# Shaping a helical minibinder to a putative pre-16S rRNA nuclease

An isoleucine in a loop is the most distinctive residue of this site on a bacterial putative pre-16S rRNA nuclease. Nearby lies a helical surface that mixes nonpolar side chains with glutamines, with arginines toward one end and an aspartate at the other. The binder is a helical minibinder of 86 residues. All structures and binding effects described here are computed, and none is measured.

Target sequence: MERILGIDVGDKRIGVAVTDPLQITAQGVMTLKRKTRDDDLEAFRDLIARYEIKKVVAGLPLNMDGSESAQTRKTINFCQFIKKRLKIEIIYIDERLTSSWSEKVLIEGNVSRENRKDYIDMLAAQMILQSYMDRAVK

Starting binder: SEEEREEILFYRIKKLMDEFRDLLQEKMQGKRRREFDEEERENLRAFKELMGKVFKLLSEPDPSEESYERIIEELERAIEEIRESM

Backbone model:
């Protein structure tokens, strides 16, 4: 069975999770520290090759009223860039449907230890993937 | 120190989350999600709920030691319940 990659796209960091081959659970993989667009692309090329990914699920950070924010557009732009260059499928999940939504807003701008920040980002990606898998089962 | 103790509790939570996930995969024995019985679906729901509680805890600016310990106890209890069913 194919693994699915989940991502939580931010300005400086991207949380990354992957499913097991049977798509039972999501597991955090890493938090990518963003650099140049080309550096980020190469990091995703490696992830896609390592886990043999054909599908990426990305959290879509909408405003509370469901309208698009600047962050929404940035997420879509990044995902479209990797979709075209790496020829992968992108599926968006409304982050308001995940349990991480309200807490994610609260931690922005919060100073925390780096290892805790990385784990939080990976958890957000895990929760995005888990939400996708729950919807796929019905 | 207080910082050192917080790091110990944080590490403990990470280990327990990994253990919980590993036990779920072992119990499911390679089943597809549509084949899960009611107990297996309940175990998976508990994992998702605790993942959300861990996210909330770690997102707080200065979580209390008591808050960490409560989540650790919930994780330990959920893990024990799965092991008893195996």
């Amino acid at each position: 069975m194919e693994r699915i990659l989940g991502i939580d796209v931010g300005d400086k960091r991207i949380g990354v999770a992957v499913t097991d081959p049977l798509q039972i659970t999501a597991q955090g993989v890493m938090t990518l520290k963003r650099k140049t667009r080309d550096d980020d692309l190469e990091a995703f090329r490696d992830l896609i090759a390592r886990y043999e990914i054909k599908k990426v699920v990305a959290g879509l950070p909408l405003n509370m009223d469901g309208s698009e924010s600047a962050q929404t557009r940035k997420t879509i732009n990044f995902c479209q860039f990797i979709k075209k260059r790496l020829k992968i499928e992108i599926i968006y999940i409304d982050e308001r449907l995940t349990s991480s939504w309200s807490e994610k807003v609260l931690i922005e701008g919060n100073v925390s230890r780096e290892n805790r920040k990385d784990y939080i980002d990976m958890l957000a990606a895990q929760m995005i993937l888990q939400s996708y898998m729950d919807r796929a089962v019905k | 120190s207080e910082e050192e103790r917080e790091e110990i509790l944080f590490y403990r939570i990470k280990k327990l989350m990994d253990e919980f996930r590993d036990l779920l995969q072992e119990k499911m024995q390679g089943k597809r999600r549509r084949e899960f019985d009611e107990e297996e679906r309940e175990n998976l729901r508990a994992f998702k709920e605790l993942m959300g509680k861990v996210f909330k805890l770690l997102s707080e600016p200065d979580p209390s030691e008591e808050s960490y310990e409560r989540i650790i106890e919930e994780l330990e209890r959920a893990i024990e319940e799965i092991r008893e069913s195996m």

Each mutant is built on the current lead, initially the starting binder, and compared with it. Replacements always refer to the binder.

## The target's loop and helical face

Q25L + M51L ranks level with the current lead. In binder helix 1, Q25 touches target D20 and hydrogen-bonds to T25; leucine gives up that bond but lies against D20, I24 and T25. In helix 2, M51 spans target L123, Q126, M127 and Q130, whereas leucine reaches only Q126 and M127. Gains and losses may cancel, and neither replacement is kept.

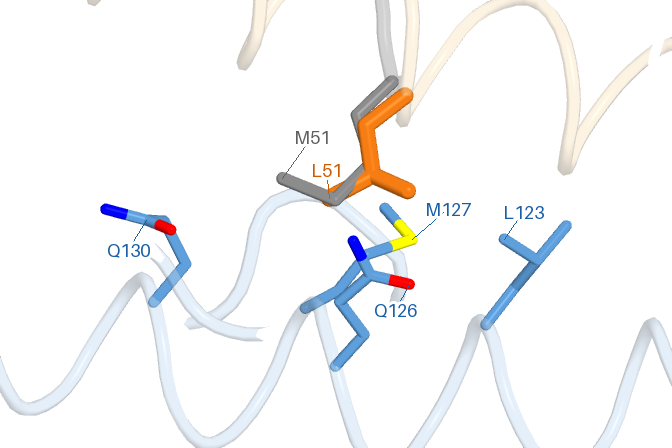
M51L beside target L123, Q126, M127 and Q130, with the old side chain gray, the new one orange and target residues blue. Each close-up shows one of several predicted models, with close polar atoms joined by dashes; only those that persist from model to model count as bonds in the text.

R21K leaves predicted binding essentially unchanged. The helix 1 arginine rests against target T25 and Q27, while lysine retains the charge and only the Q27 contact. The reach to T25 seems dispensable.

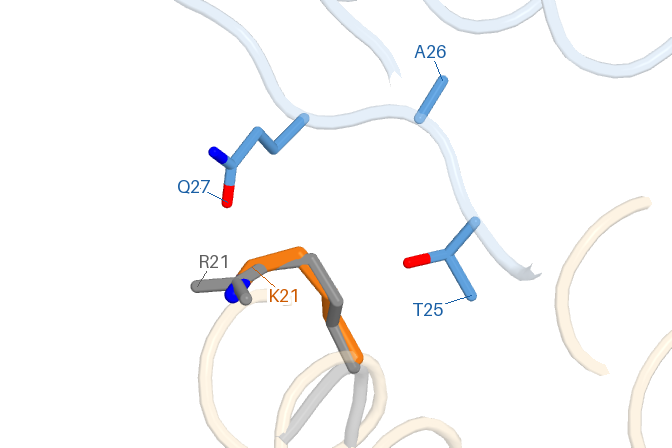
R21K with target T25, A26 and Q27.

With M17F + F55T, predicted binding is weaker. M17 in helix 1 only grazes target Y119, and phenylalanine there meets L123. F55 in helix 2 covers a broad patch, including target E103, K104, I120, L123 and M127, of which threonine keeps just M127. Either the added ring or the small polar threonine could be responsible.

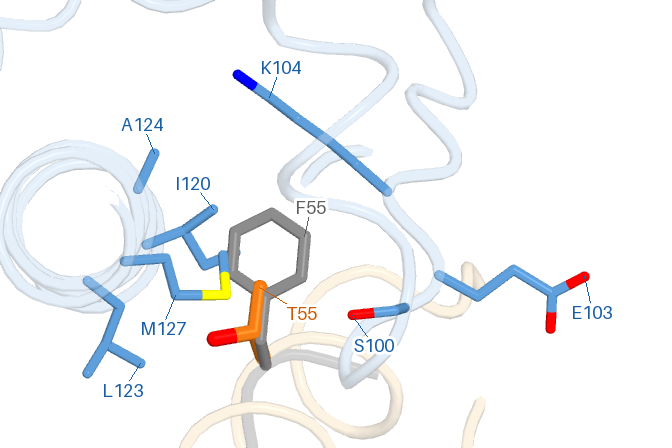
F55T with target S100, E103, K104, I120, L123, A124 and M127.

## Around the target's arginines and tyrosine

F10L makes no appreciable difference to the ranking. The helix 1 phenylalanine lies against target R116 and Y119, and leucine keeps only R116. That arginine also exchanges its hydrogen bond with binder Y68 for bonds to the backbone of binder L58 and E60, which may compensate for the lost ring.

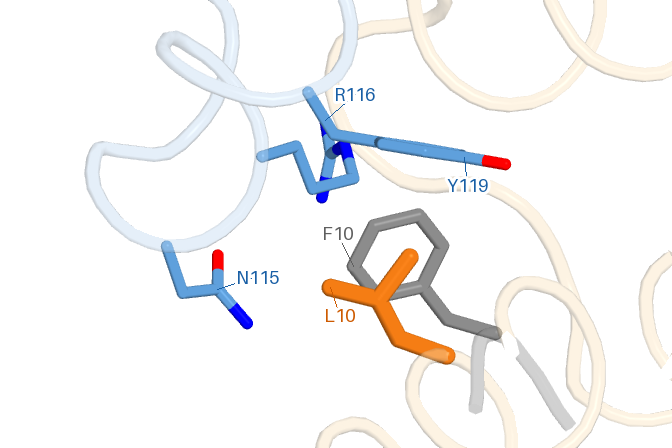
F10L with target N115, R116 and Y119.

F10L + F55A also ranks alongside the current lead. L10 now touches target N115 and R116, while alanine at 55 trades the broad aromatic contact for a faint approach to L123 and M127. Since F10L alone is neutral, the F55 ring appears to contribute less than its footprint suggests. The starting binder remains the current lead.

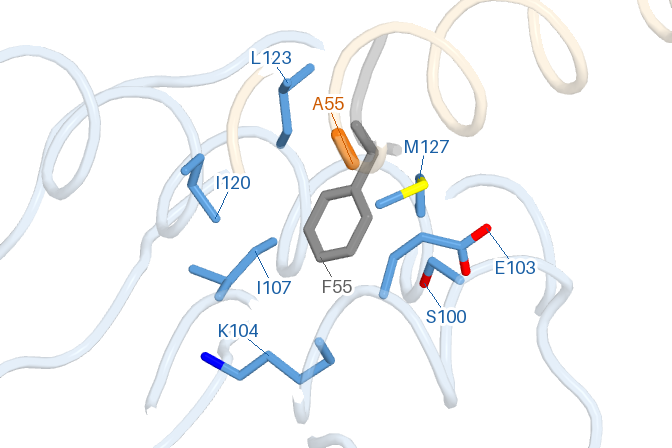
F55A with target S100, E103, K104, I107, I120, L123 and M127.

E6Y + K14Y ranks lower. Both positions are in helix 1. E6 forms salt bridges with target R113 and R116, and the uncharged tyrosine finds no lasting partner. At 14, tyrosine touches target Y119 just as lysine does. The lost charge pairing is one possible cause, but this mutant cannot separate it from the effect of a bulkier residue at 14.

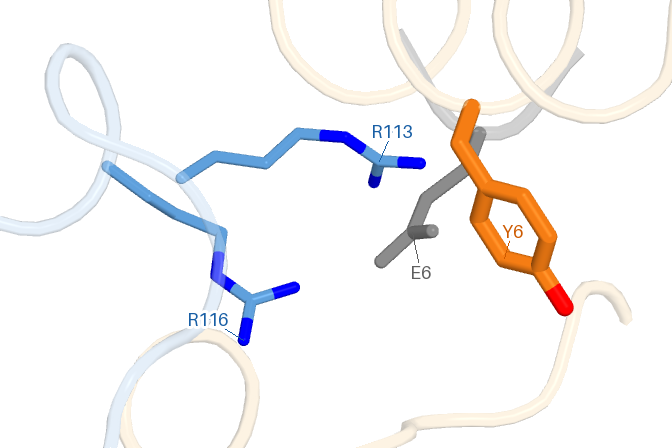
E6Y with target R113 and R116.

For K14Y + K56R, predicted binding is much weaker. Y14 again meets target Y119, and arginine at 56 in helix 2 adds a salt bridge to the contact that lysine makes with target E103. Binder R33 loses its hydrogen bond to the target I24 backbone, but that also happens in neutral mutants, and F55 slips off target S100. These contacts do not explain so large a drop. Suspicion falls on K14Y, shared with the previous mutant, although it is never tested alone.

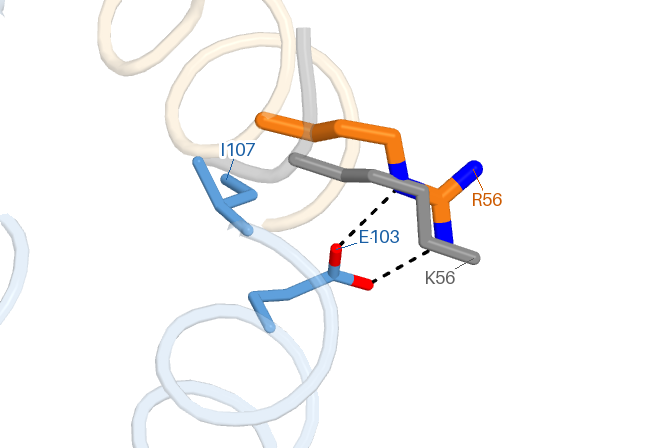
K56R with target E103 and I107.

## The binder's loop and second helix

R33L + F36L weakens predicted binding. From the binder's loop, R33 hydrogen-bonds to the backbone of target I24, lies against I24, M133 and V137, and forms a salt bridge with D134. Leucine retains only the nonpolar contacts with I24 and V137. F36 also touches I24, whereas L36 falls out of contact, and binder R21 and F47 both leave target T25. The pair probably loosens the hold on the target's loop, though the share of each is unknown.

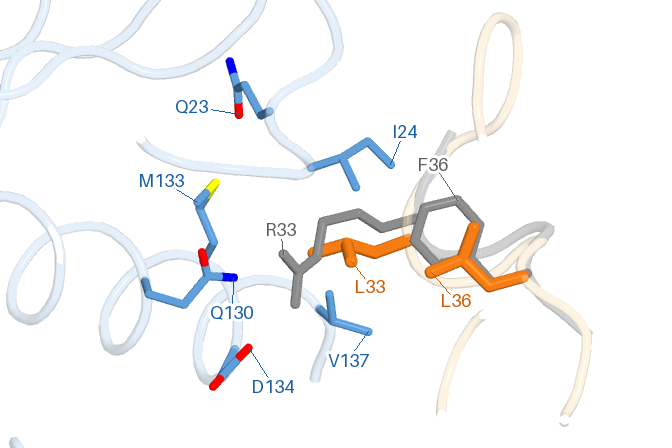
R33L + F36L with target Q23, I24, Q130, M133, D134 and V137.

M51I ranks higher. Isoleucine keeps methionine's contacts with target L123, Q126 and M127 and gives up Q130, which binder F47 now reaches. Binder R33 gains a hydrogen bond to the target Q23 backbone, and F55 shifts from target M127 to I107. A compact, less flexible side chain may seat helix 2 better, and unlike the leucine tried earlier, it stays in touch with L123. This mutant becomes the current lead.

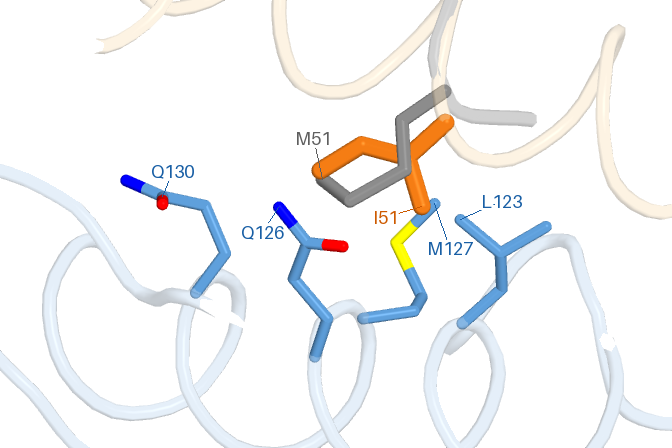
M51I with target L123, Q126, M127 and Q130.

Predicted binding is stronger again with M28A + F55A. Alanine at 28 in helix 1 still touches target I24, as methionine does. At 55, the wide contact of phenylalanine shrinks to target L123, while binder K48 gains a hydrogen bond to target S131. Less bulk may let the helices settle more favorably, but neither replacement can take the credit alone, particularly as F55A brings no gain alongside F10L. Both join M51I in the current lead.

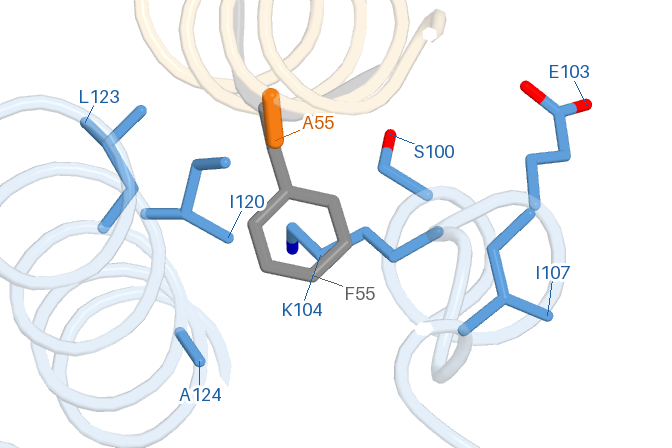
F55A with target S100, E103, K104, I107, I120, L123 and A124.

F47E ranks below the current lead. The helix 2 phenylalanine lies against both target T25 and Q130, linking the target's loop and helix. Glutamate hydrogen-bonds to Q130 but leaves T25, and binder K48, I51 and A55 lose contacts with target S131, Q126 and L123, respectively. A hydrogen bond seems a poor substitute for the ring's nonpolar surface.

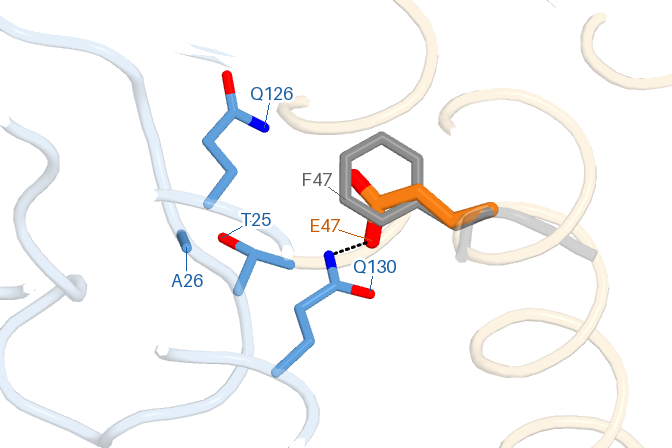
F47E with target T25, A26, Q126 and Q130.

F47H + I51V likewise gives weaker predicted binding. Histidine leaves target T25 and Q130 and only brushes Q126. Valine, one carbon short of isoleucine, keeps target M127 but loses L123 and Q126. Binder A28 also leaves target I24, and R33 loses its bonds to the Q23 and I24 backbone. The smaller pair probably underfills the center of the interface, and the earlier lead stands.

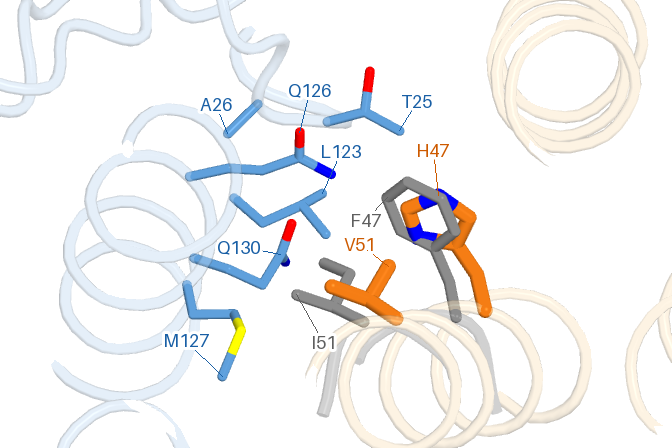
F47H + I51V with target T25, A26, L123, Q126, M127 and Q130.

## Peripheral charges and the helical core

K14E leaves the ranking about where it is. Glutamate touches target Y119 as lysine does, and binder E7 gains a salt bridge with target R116. Tolerance of either charge suggests that position 14 contributes mainly through a slender side chain lying beside the ring.

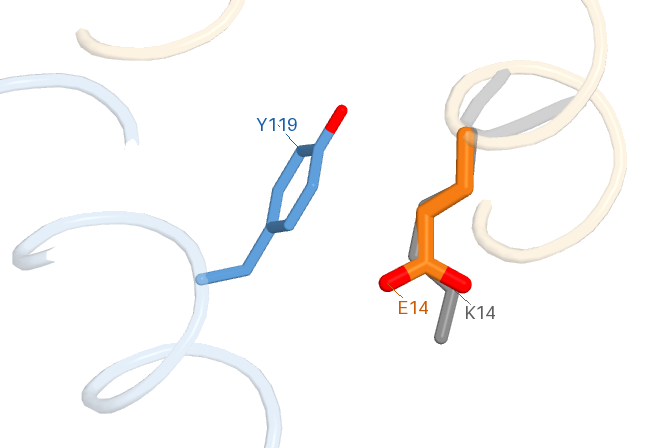
K14E with target Y119.

Y68W has no clear effect on predicted binding. In the current lead, this helix 3 tyrosine is only just within reach of target R116, and the larger tryptophan rests against it. Binder E7 also pairs with R116, while A55 leaves target L123. The extra peripheral contact brings no net benefit.

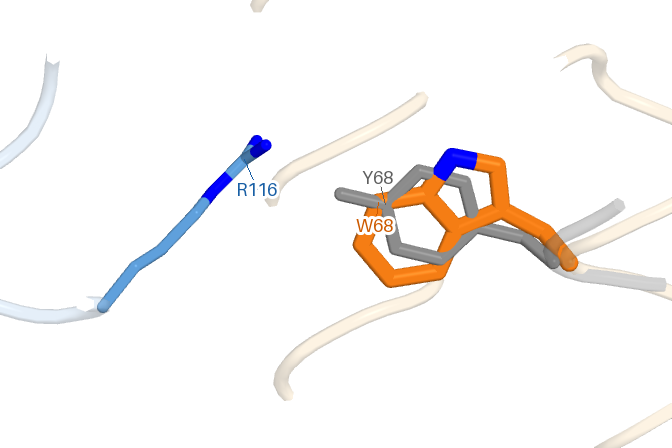
Y68W with target R116.

E6Y + K56L ranks on a par with the current lead. Tyrosine again forfeits the salt bridges of E6 to target R113 and R116, but binder E7 picks up R116, perhaps covering the loss. Leucine at 56 exchanges a marginal contact with target E103 for one with W101. The tolerance of E6Y here adds to the suspicion of K14Y, although the lead has changed since those mutants. None of the neutral replacements in this section is carried forward.

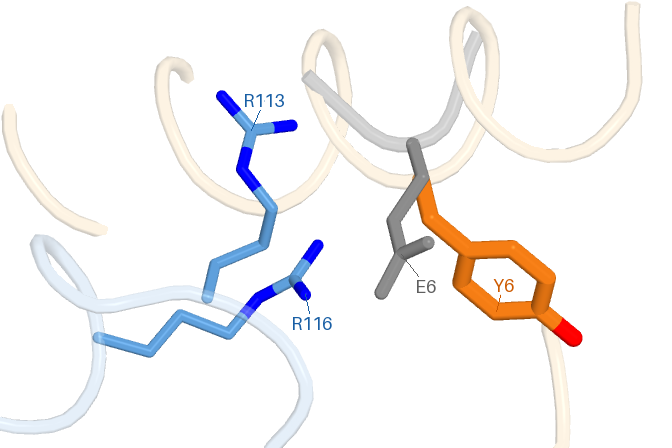
E6Y with target R113 and R116.

E3R + I51R ranks far lower. In helix 1, E3 sits at the edge of contact with target R113, and arginine brings a like charge close to it. At 51, arginine hydrogen-bonds to target Q126 and Q130 and still touches L123, but loses isoleucine's contact with M127. Binder L24 and A28 also part from target T25 and I24. Charge repulsion and a long charged side chain in a snug, partly nonpolar position could both contribute.

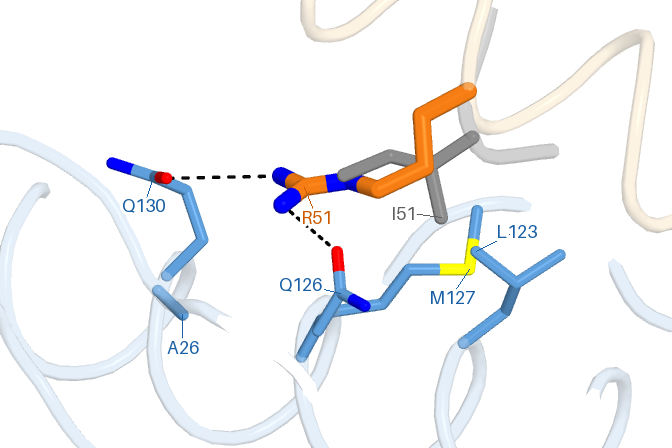
I51R with target A26, L123, Q126, M127 and Q130.

## What the target asks of a binder

The best design carries M28A + M51I + F55A. It ranks far higher than the starting binder, and its interface is predicted with confidence.

Final binder: SEEEREEILFYRIKKLMDEFRDLLQEKAQGKRRREFDEEERENLRAFKELIGKVAKLLSEPDPSEESYERIIEELERAIEEIRESM

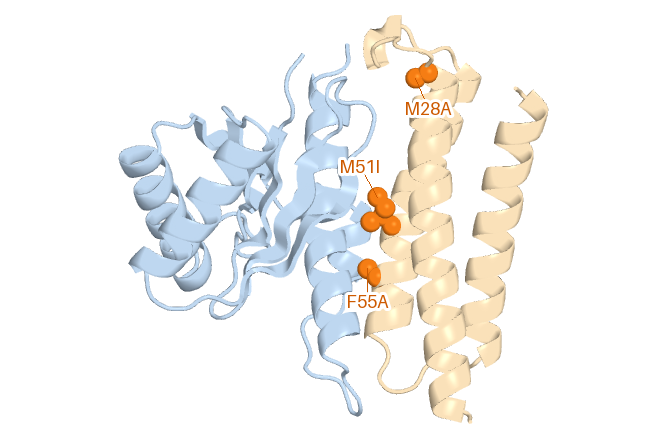
The whole final complex, with the target pale blue, the binder pale orange and side chains that differ from the start as orange spheres.

The predictions favor a closely fitted nonpolar center on binder helix 2. Isoleucine suits position 51, against target L123, Q126 and M127, and phenylalanine suits 47, between target T25 and Q130. Around target I24, they favor keeping binder R33 and F36 together, the arginine bonding to the loop backbone and pairing with target D134. Alanines at binder 28 and 55, taken together, are preferred to the larger originals.

The margins are more permissive. Acidic binder residues at 6 and 7 complement target R113 and R116, although E6 can be spared in at least one setting, and positions 10, 14, 21 and 68 each accept a substitute.

The clearest thing to avoid is glutamate in place of F47. On the less certain evidence of paired replacements, the predictions also disfavor histidine at 47, valine or arginine at 51, tyrosine at 14 and a positive charge facing target R113. Throughout, they reward fit at the center more than added bulk or extra polar bonds.